User: The target is a DUF1952 domain-containing protein from Chloroflexota.

Target sequence: MFERIVRGIPLWLFREYIEQIGAEGKDDGWLHGEGWRARLTQIEDFEIGSLRVGQVRLEFEGEADSVAGAMAALEPKLMRGGG

Starting nanobody, numbered sequentially along the chain: QVQLQESGGGLVQAGGSLRLSCATSTHTLNTYIFAWFRQAPGKEREFVAVLIPRLGKIDYANSVKNRFTISRDNAKNTVYLQMNSLKPEDTAVYYCAAEHLPTTTNSDNRFANWGQGTQVTVSS

Predicted starting complex, target first:
Amino acid sequence: MFERIVRGIPLWLFREYIEQIGAEGKDDGWLHGEGWRARLTQIEDFEIGSLRVGQVRLEFEGEADSVAGAMAALEPKLMRGGG
Amino acid sequence: QVQLQESGGGLVQAGGSLRLSCATSTHTLNTYIFAWFRQAPGKEREFVAVLIPRLGKIDYANSVKNRFTISRDNAKNTVYLQMNSLKPEDTAVYYCAAEHLPTTTNSDNRFANWGQGTQVTVSS
């Protein structure tokens, strides 16, 4: 299992990004792609001073090369979509 | 990892002004959260100001509100702290810090990238 925390992107948009790289939702709470699956969880906000920024935990499972490929496809969307 | 270099510290009389600069190695300031912290002798490091360019958000510690201003210059890849109406209590080493958005690690409220610090001394 591989994990990242992503800030400043709402859960619904993050889900869209995962689907755009080839995933499909299943009734097990995961988004399934070829050789991999991902789970998104809204977690407690990042806080500094009085500011709060939303955080979403991304969990990847699957074959190492497939997960690496999925991450590589996802990364540009996280950079562009969030700013 | 983004590299940070502070400058602009020095000795100034109470009531005076200084502008600190934080030169960054990134060409995309929008992918970071930037903050200034300070540490006076014998005290813990404390939050001063934060800028989240991607969200257009800024905040300050109560002790510096209306006296300090955080800003940026995208063309120069630099973050600033303008310090006005300085008081002896503002004497400290000032640190620039940055945290990437998104991150690849845990969810704690810590900054991964820090400058070396610049000394600000305010004499009465």

Advisor: All structures and outcomes here are model predictions, untested by experiment.

User: In the binder's CDR3, F111 rests against the target's F46 and I48. What does F111Y do?

Advisor: It underperforms the starting design by a wide margin in silico, and no reliable bound structure emerges. The added hydroxyl may be hard to accommodate against these nonpolar side chains, though without a trustworthy structure that is only a guess.

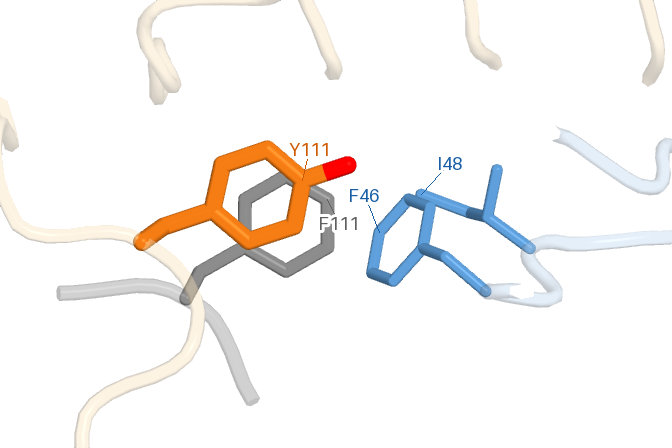
F111Y beside the target's F46 and I48, with the old side chain gray, the new one orange and target residues blue. The close-ups each come from a single predicted structure, whose polar contacts are dashed; the description keeps to bonds found in a majority of the models.

User: What about R54K in CDR2, where the arginine lies against the target's G82?

Advisor: The prediction is essentially unchanged, so the starting design remains the current lead. The lysine hydrogen-bonds to the backbone of target L78. Either long, positive side chain seems to suit this spot.

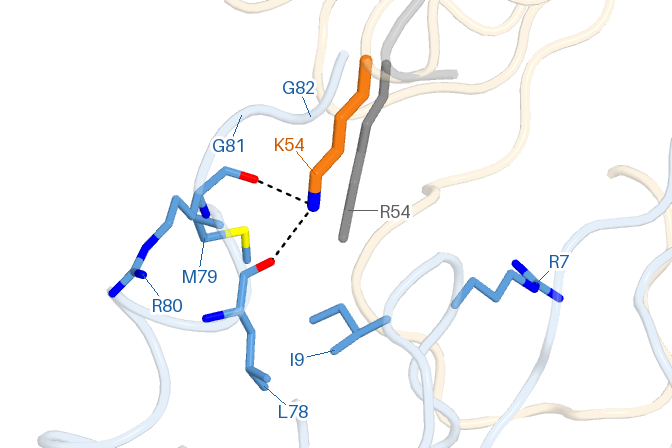
R54K with target residues including L78, M79 and G82.

User: Suppose L55I, S107R and D108S go in together. Binder L55 touches target V53, S107 touches target I5, and D108 has no steady partner.

Advisor: This candidate comes out level and is not kept. I55 loses hold of the target, while S108 grazes target R7 and F46. R107 forms a salt bridge with target E3 but sits near the target's positive R57, so gains and losses may cancel.

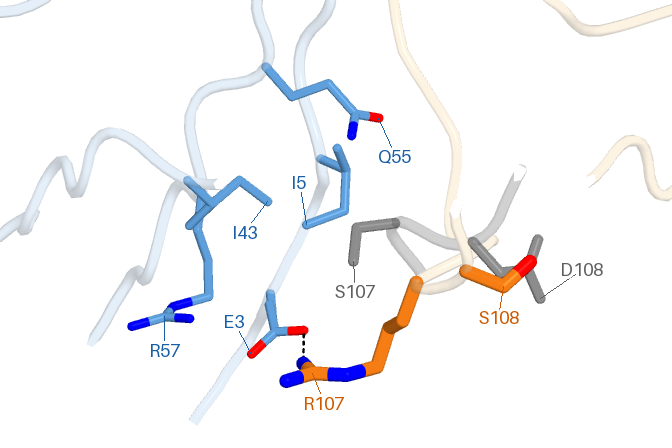
S107R and D108S near the target's E3, I5 and R57.

User: P102 in CDR3 sits against the target's helical residues L78 and M79. How does P102I fare?

Advisor: It is predicted to boost binding greatly and becomes the current lead. Isoleucine keeps both helix contacts and also reaches R4 and V6 on a target strand, while binder T103 now packs against target I5. The larger, branched hydrophobe probably fills the space between helix and strand better than proline does.

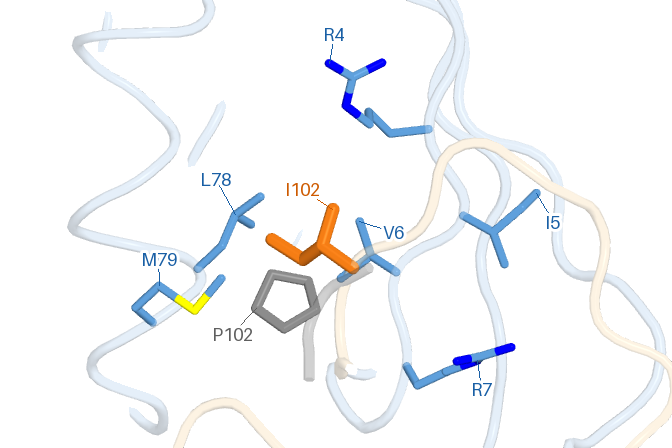
P102I among the target's R4, V6, L78 and M79.

User: Now take L55I, H100L and I102V. In the current lead, L55 touches target G8 and V53, H100 makes a backbone hydrogen bond to target R7, and I102 spans helix and strand.

Advisor: The combination is computed to be strongly unfavorable. L100 keeps the backbone bond, but I55 only brushes G8, and V102 no longer reaches target L78. The shorter valine may underfill its site, although no single swap can be blamed.

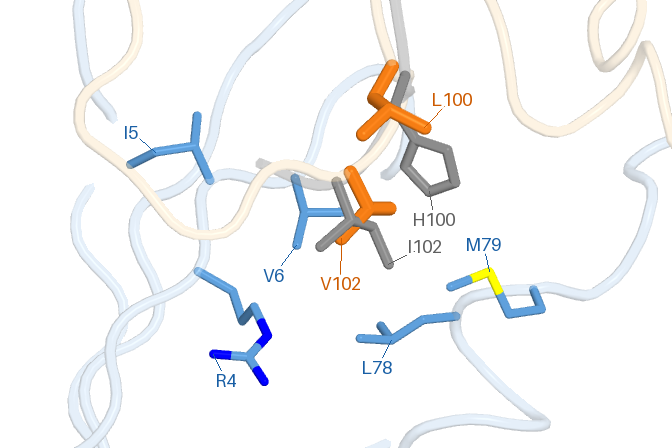
I102V and H100L with the target's R4, V6, L78 and M79.

User: Binder N106 only skims the target's I5 and I43. What happens with N106D?

Advisor: Predicted binding hardly moves, and the current lead stands. The aspartate pairs with target R57 but lies close to the negative E3. With both charges nearby on the target, attraction plausibly comes with an offsetting repulsion.

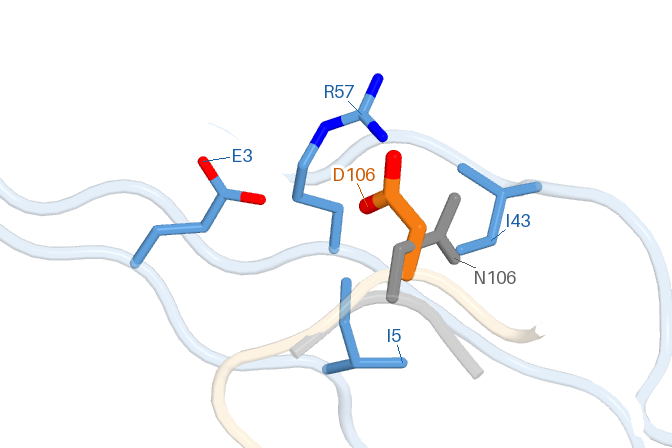
N106D near the target's E3 and R57.

User: T103 packs against target I5, and their backbones share a hydrogen bond. Does T103V change anything?

Advisor: It comes out ahead in the prediction and is carried forward alongside I102. Valine preserves both interactions with I5 and adds packing against target R7. Replacing a hydroxyl with a methyl keeps the strand-friendly branched shape, and likely suits I5 and the nonpolar stem of R7 better.

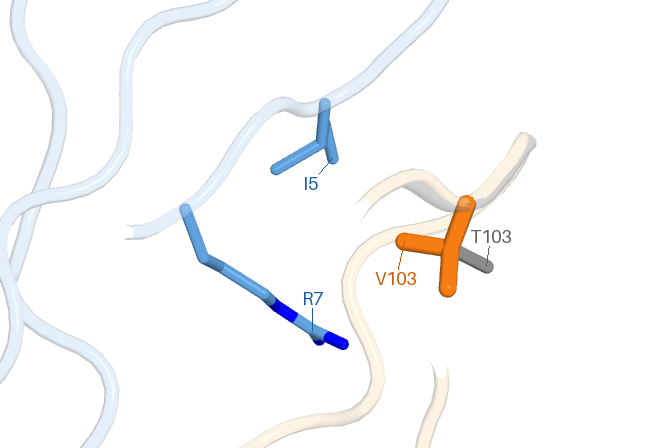
T103V beside the target's I5 and R7.

User: And N109L? That CDR3 asparagine touches target F46 and E47 and hydrogen-bonds to the E47 backbone.

Advisor: This swap is predicted to diminish binding, so N109 stays. Leucine finds no lasting contact, and the bond between binder S107 and target R7 also disappears. A leucine side chain cannot hydrogen-bond, which probably removes a tether for this part of the loop.

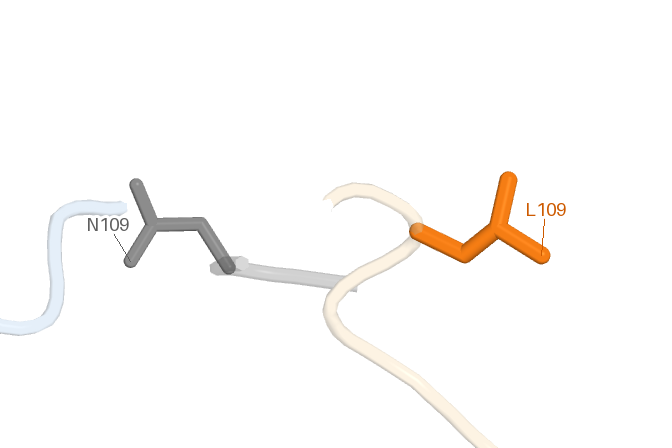
N109L, with the old binder overlaid on the new pose and no target residue near enough to draw.

User: Consider I58L, E99D and F111K. Binder I58 grazes target L51, E99 packs against target R7 and F46 and forms a salt bridge with R7, and F111 covers target F46 and I48.

Advisor: The candidate falls far behind in the prediction. L58 still grazes L51, and D99 retains the salt bridge without the packing. K111 has no stable partner. Losing the aromatic ring is a plausible cause, though the shorter acid could also contribute.

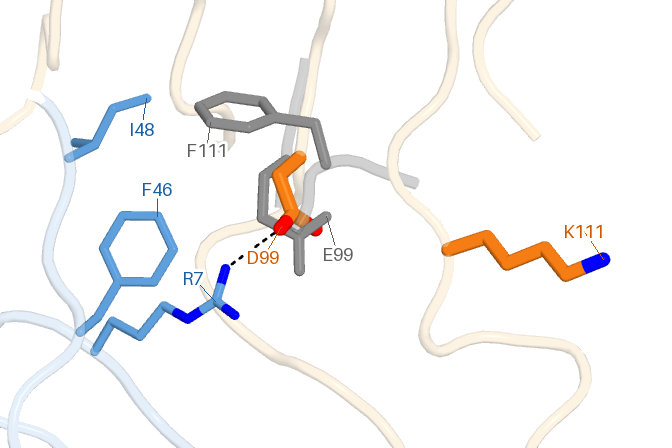
E99D and F111K with the target's R7, F46 and I48.

User: R110 in CDR3 makes only glancing contact with target F46. What comes of R110Y?

Advisor: It underperforms the current lead in silico. Tyrosine touches F46 just as lightly, so its own contacts do not explain the drop. Binder E99 loses target F46 and S107 loses its bond to target R7, hinting at an indirect effect on the loop.

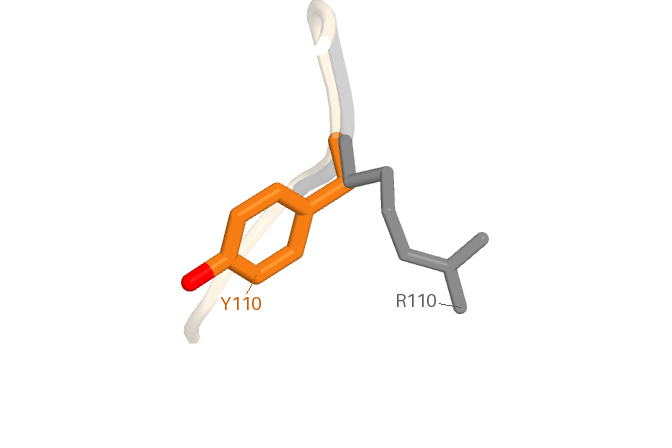
R110Y, with no target residue close enough to be drawn.

User: The backbone of binder L101 hydrogen-bonds to that of target R7. How about L101P?

Advisor: A large loss of binding is predicted. A backbone bond to R7 survives and proline touches target M79, but binder E99 stops packing against target R7 and F46. The rigid ring may distort a stretch of CDR3 that needs to lie along the target strand.

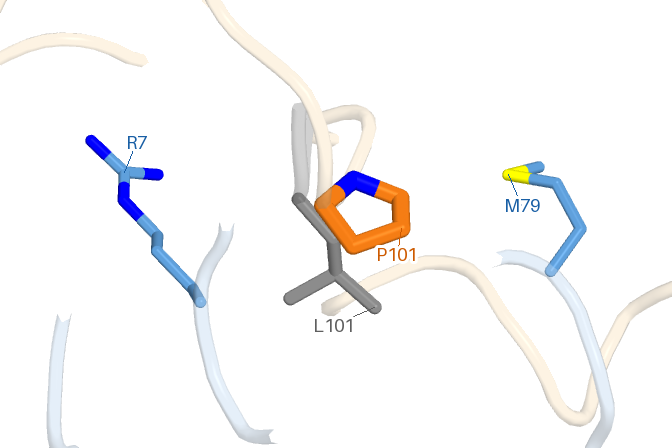
L101P beside the target's R7 and M79.

User: In CDR2, D59 hydrogen-bonds to target S50 and its backbone, and touches target L51. What does D59P give?

Advisor: It is computed to be highly unfavorable. Proline still touches L51, but the S50 bonds vanish, and binder V50 and I52 both lose L51. The cause could be the missing bonds or proline's constraint on the backbone.

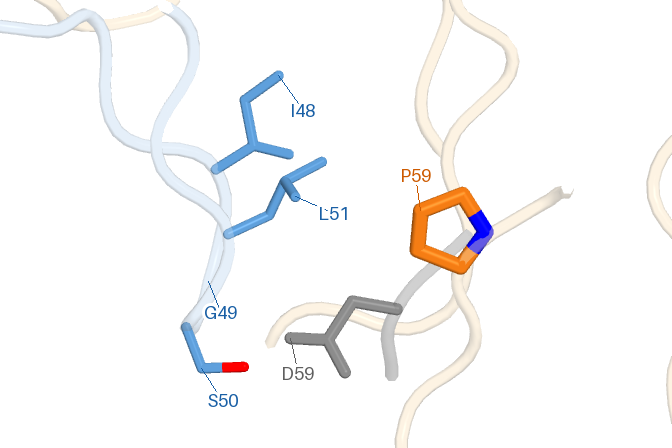
D59P against the target's I48, G49, S50 and L51.

User: What if that same aspartate is swapped for leucine, D59L?

Advisor: The prediction shows a tie, and D59 is retained. Leucine packs against target G49, S50 and L51 without the hydrogen bonds. Packing can apparently replace those bonds, which suggests that proline's problem lies in its shape or rigidity.

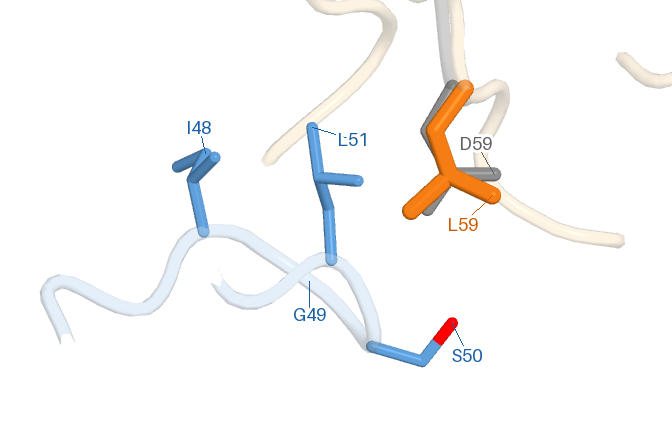
D59L against the target's I48, G49, S50 and L51.

User: Take T28N and T31N in CDR1, plus T104R in CDR3. T28 has no regular contact, T31 touches target M79, and T104 touches target R4.

Advisor: Together they outperform the current lead in silico, and all three are adopted. N28 brushes M79, N31 keeps that contact, and binder H100 now packs there too. R104 lies against target R4 despite their like charges. Fuller coverage of M79 may explain the gain, but the swaps' individual shares are unknown.

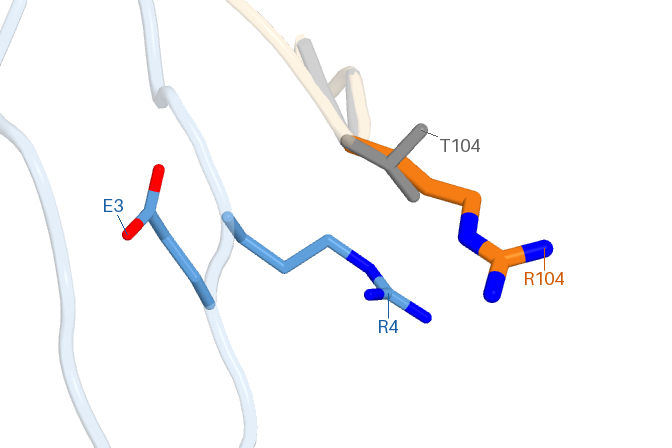
T104R near the target's E3 and R4.

User: What about I102S, V103L and N106P? I102 contacts target R4, V6, L78 and M79, V103 lies along target I5 and R7, and N106 skims target I5, I43 and Q55.

Advisor: This set is predicted to diminish binding sharply. S102 hydrogen-bonds to R4 but gives up the hydrophobic packing, L103 keeps only the backbone bond to I5, and P106 touches I5. The lost packing at 102 and 103 is a likely cause, though the proline may matter too.

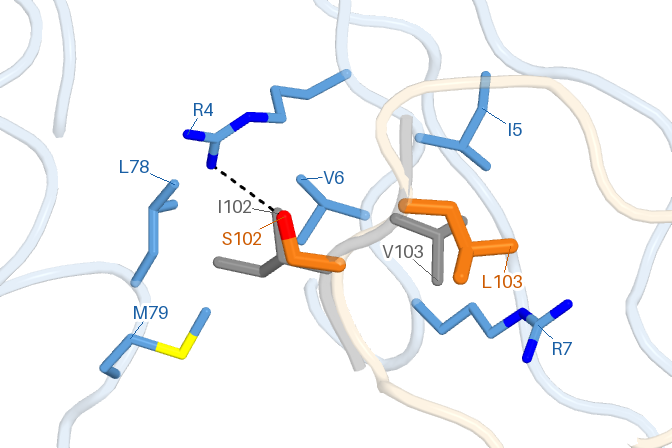
I102S and V103L with the target's R4, I5, V6, R7, L78 and M79.

User: And H100Y, I102V and S107K? H100 touches target M79, both its backbone and S107 hydrogen-bond to target R7, and I102 bridges strand and helix.

Advisor: The candidate comes out well behind in the prediction. Y100 keeps the histidine's contacts, V102 again falls short of target L78, and K107 loses the R7 bond. Both candidates with V102 fare badly, which fits a need for isoleucine's reach, but each carries other swaps.

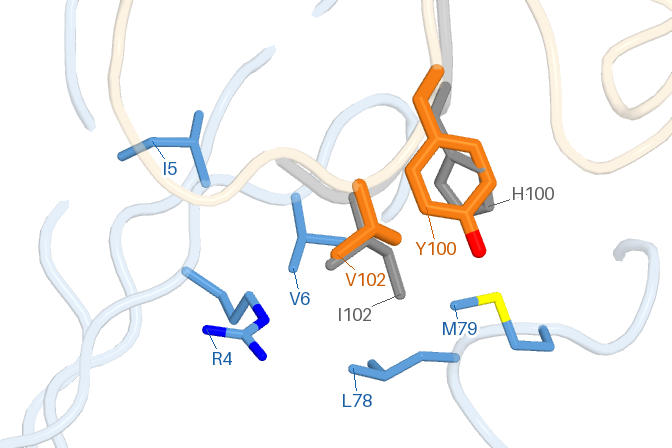
I102V and H100Y with the target's R4, V6, L78 and M79.

User: L101 in the current lead packs against target R7 as well as pairing with its backbone. How does L101F do?

Advisor: It is computed to be unfavorable. The backbone pairing holds, and the ring packs against target V6, L78 and M79 instead of R7. Meanwhile binder N31 loses M79 and H100 loses its R7 bond, so the bulkier group seems to gain contacts at its neighbors' expense.

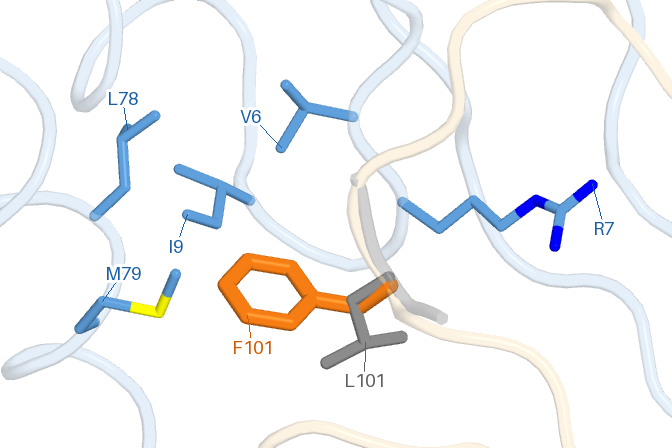
L101F among the target's V6, R7, L78 and M79.

User: Suppose the swaps are L55S, D59E and S107R. L55 touches target G8, D59 bonds to target S50 and packs against S50 and L51, and S107 bonds to target R7.

Advisor: They underperform in silico. S55 and R107 have no steady partners, while E59 keeps L51 and a bond to S50 but misses its backbone. Several small losses may add up. Since leucine is tolerated at 59, the missing bond alone is a doubtful explanation.

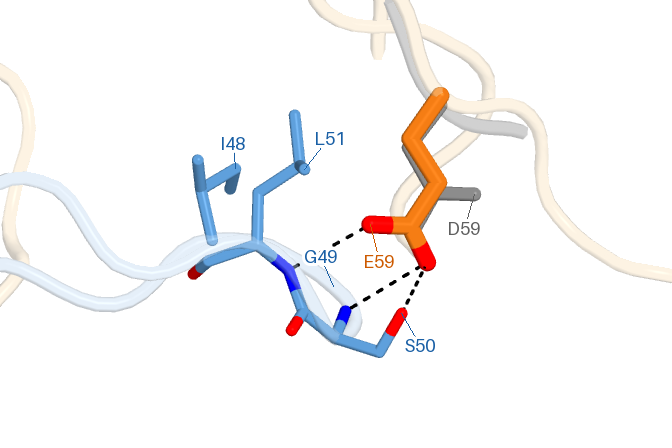
D59E beside the target's I48, G49, S50 and L51.

User: What of L55V, D59R and L101H, where the old residues contact the target's G8, its S50 and L51, and its R7, respectively?

Advisor: Predicted binding drops steeply. V55 still touches G8, and R59 keeps only L51. H101 retains the backbone pairing and bonds to the backbones of target R7 and L78, but binder E99 loses its packing against target R7 and F46. That echoes the disturbance seen with other swaps at 101, although R59 could share responsibility.

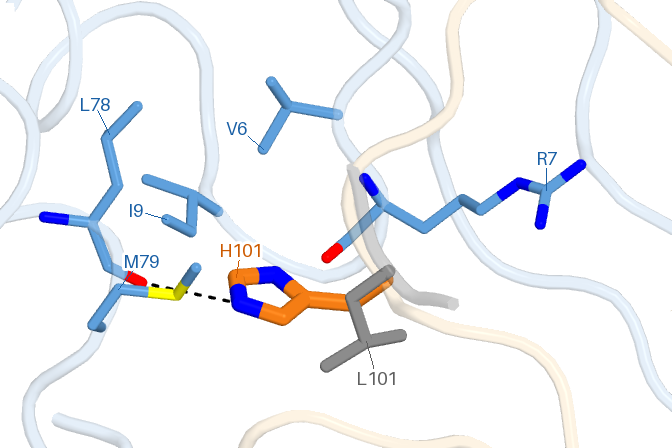
L101H among the target's V6, R7, L78 and M79.

User: Which design is best overall, and what does this target want from a binder?

Advisor: The best carries T28N, T31N, P102I, T103V and T104R. It far outperforms the starting nanobody in silico, with a confidently predicted interface.

Its sequence: QVQLQESGGGLVQAGGSLRLSCATSTHNLNNYIFAWFRQAPGKEREFVAVLIPRLGKIDYANSVKNRFTISRDNAKNTVYLQMNSLKPEDTAVYYCAAEHLIVRTNSDNRFANWGQGTQVTVSS

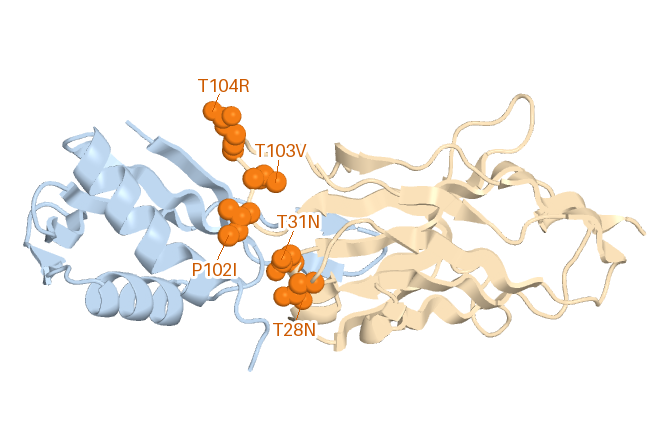
The final complex, with the target pale blue, the binder pale orange and the side chains that differ from the start as orange spheres.

The predictions favor a CDR3 that pairs its backbone with target I5 and R7 and carries well-fitted aliphatic side chains: leucine at 101, isoleucine at 102 to span target V6, L78 and M79, and valine at 103. Binder E99 supplies a salt bridge to target R7, while N31 and H100 cover M79.

Around target F46 to L51, they favor phenylalanine at binder 111 and a hydrogen-bonding asparagine at 109. Binder I33, F47, V50 and I52 add hydrophobic packing there, though none is varied. Position 59 accepts either aspartate's hydrogen bonds or leucine's packing.

The predictions argue against proline at 59 or 101, phenylalanine at 101, leucine at 109, and tyrosine at 110 or 111. Smaller residues at 102 also look risky, on evidence from combined swaps. New salt bridges near the target's oppositely charged E3 and R57 bring no computed gain.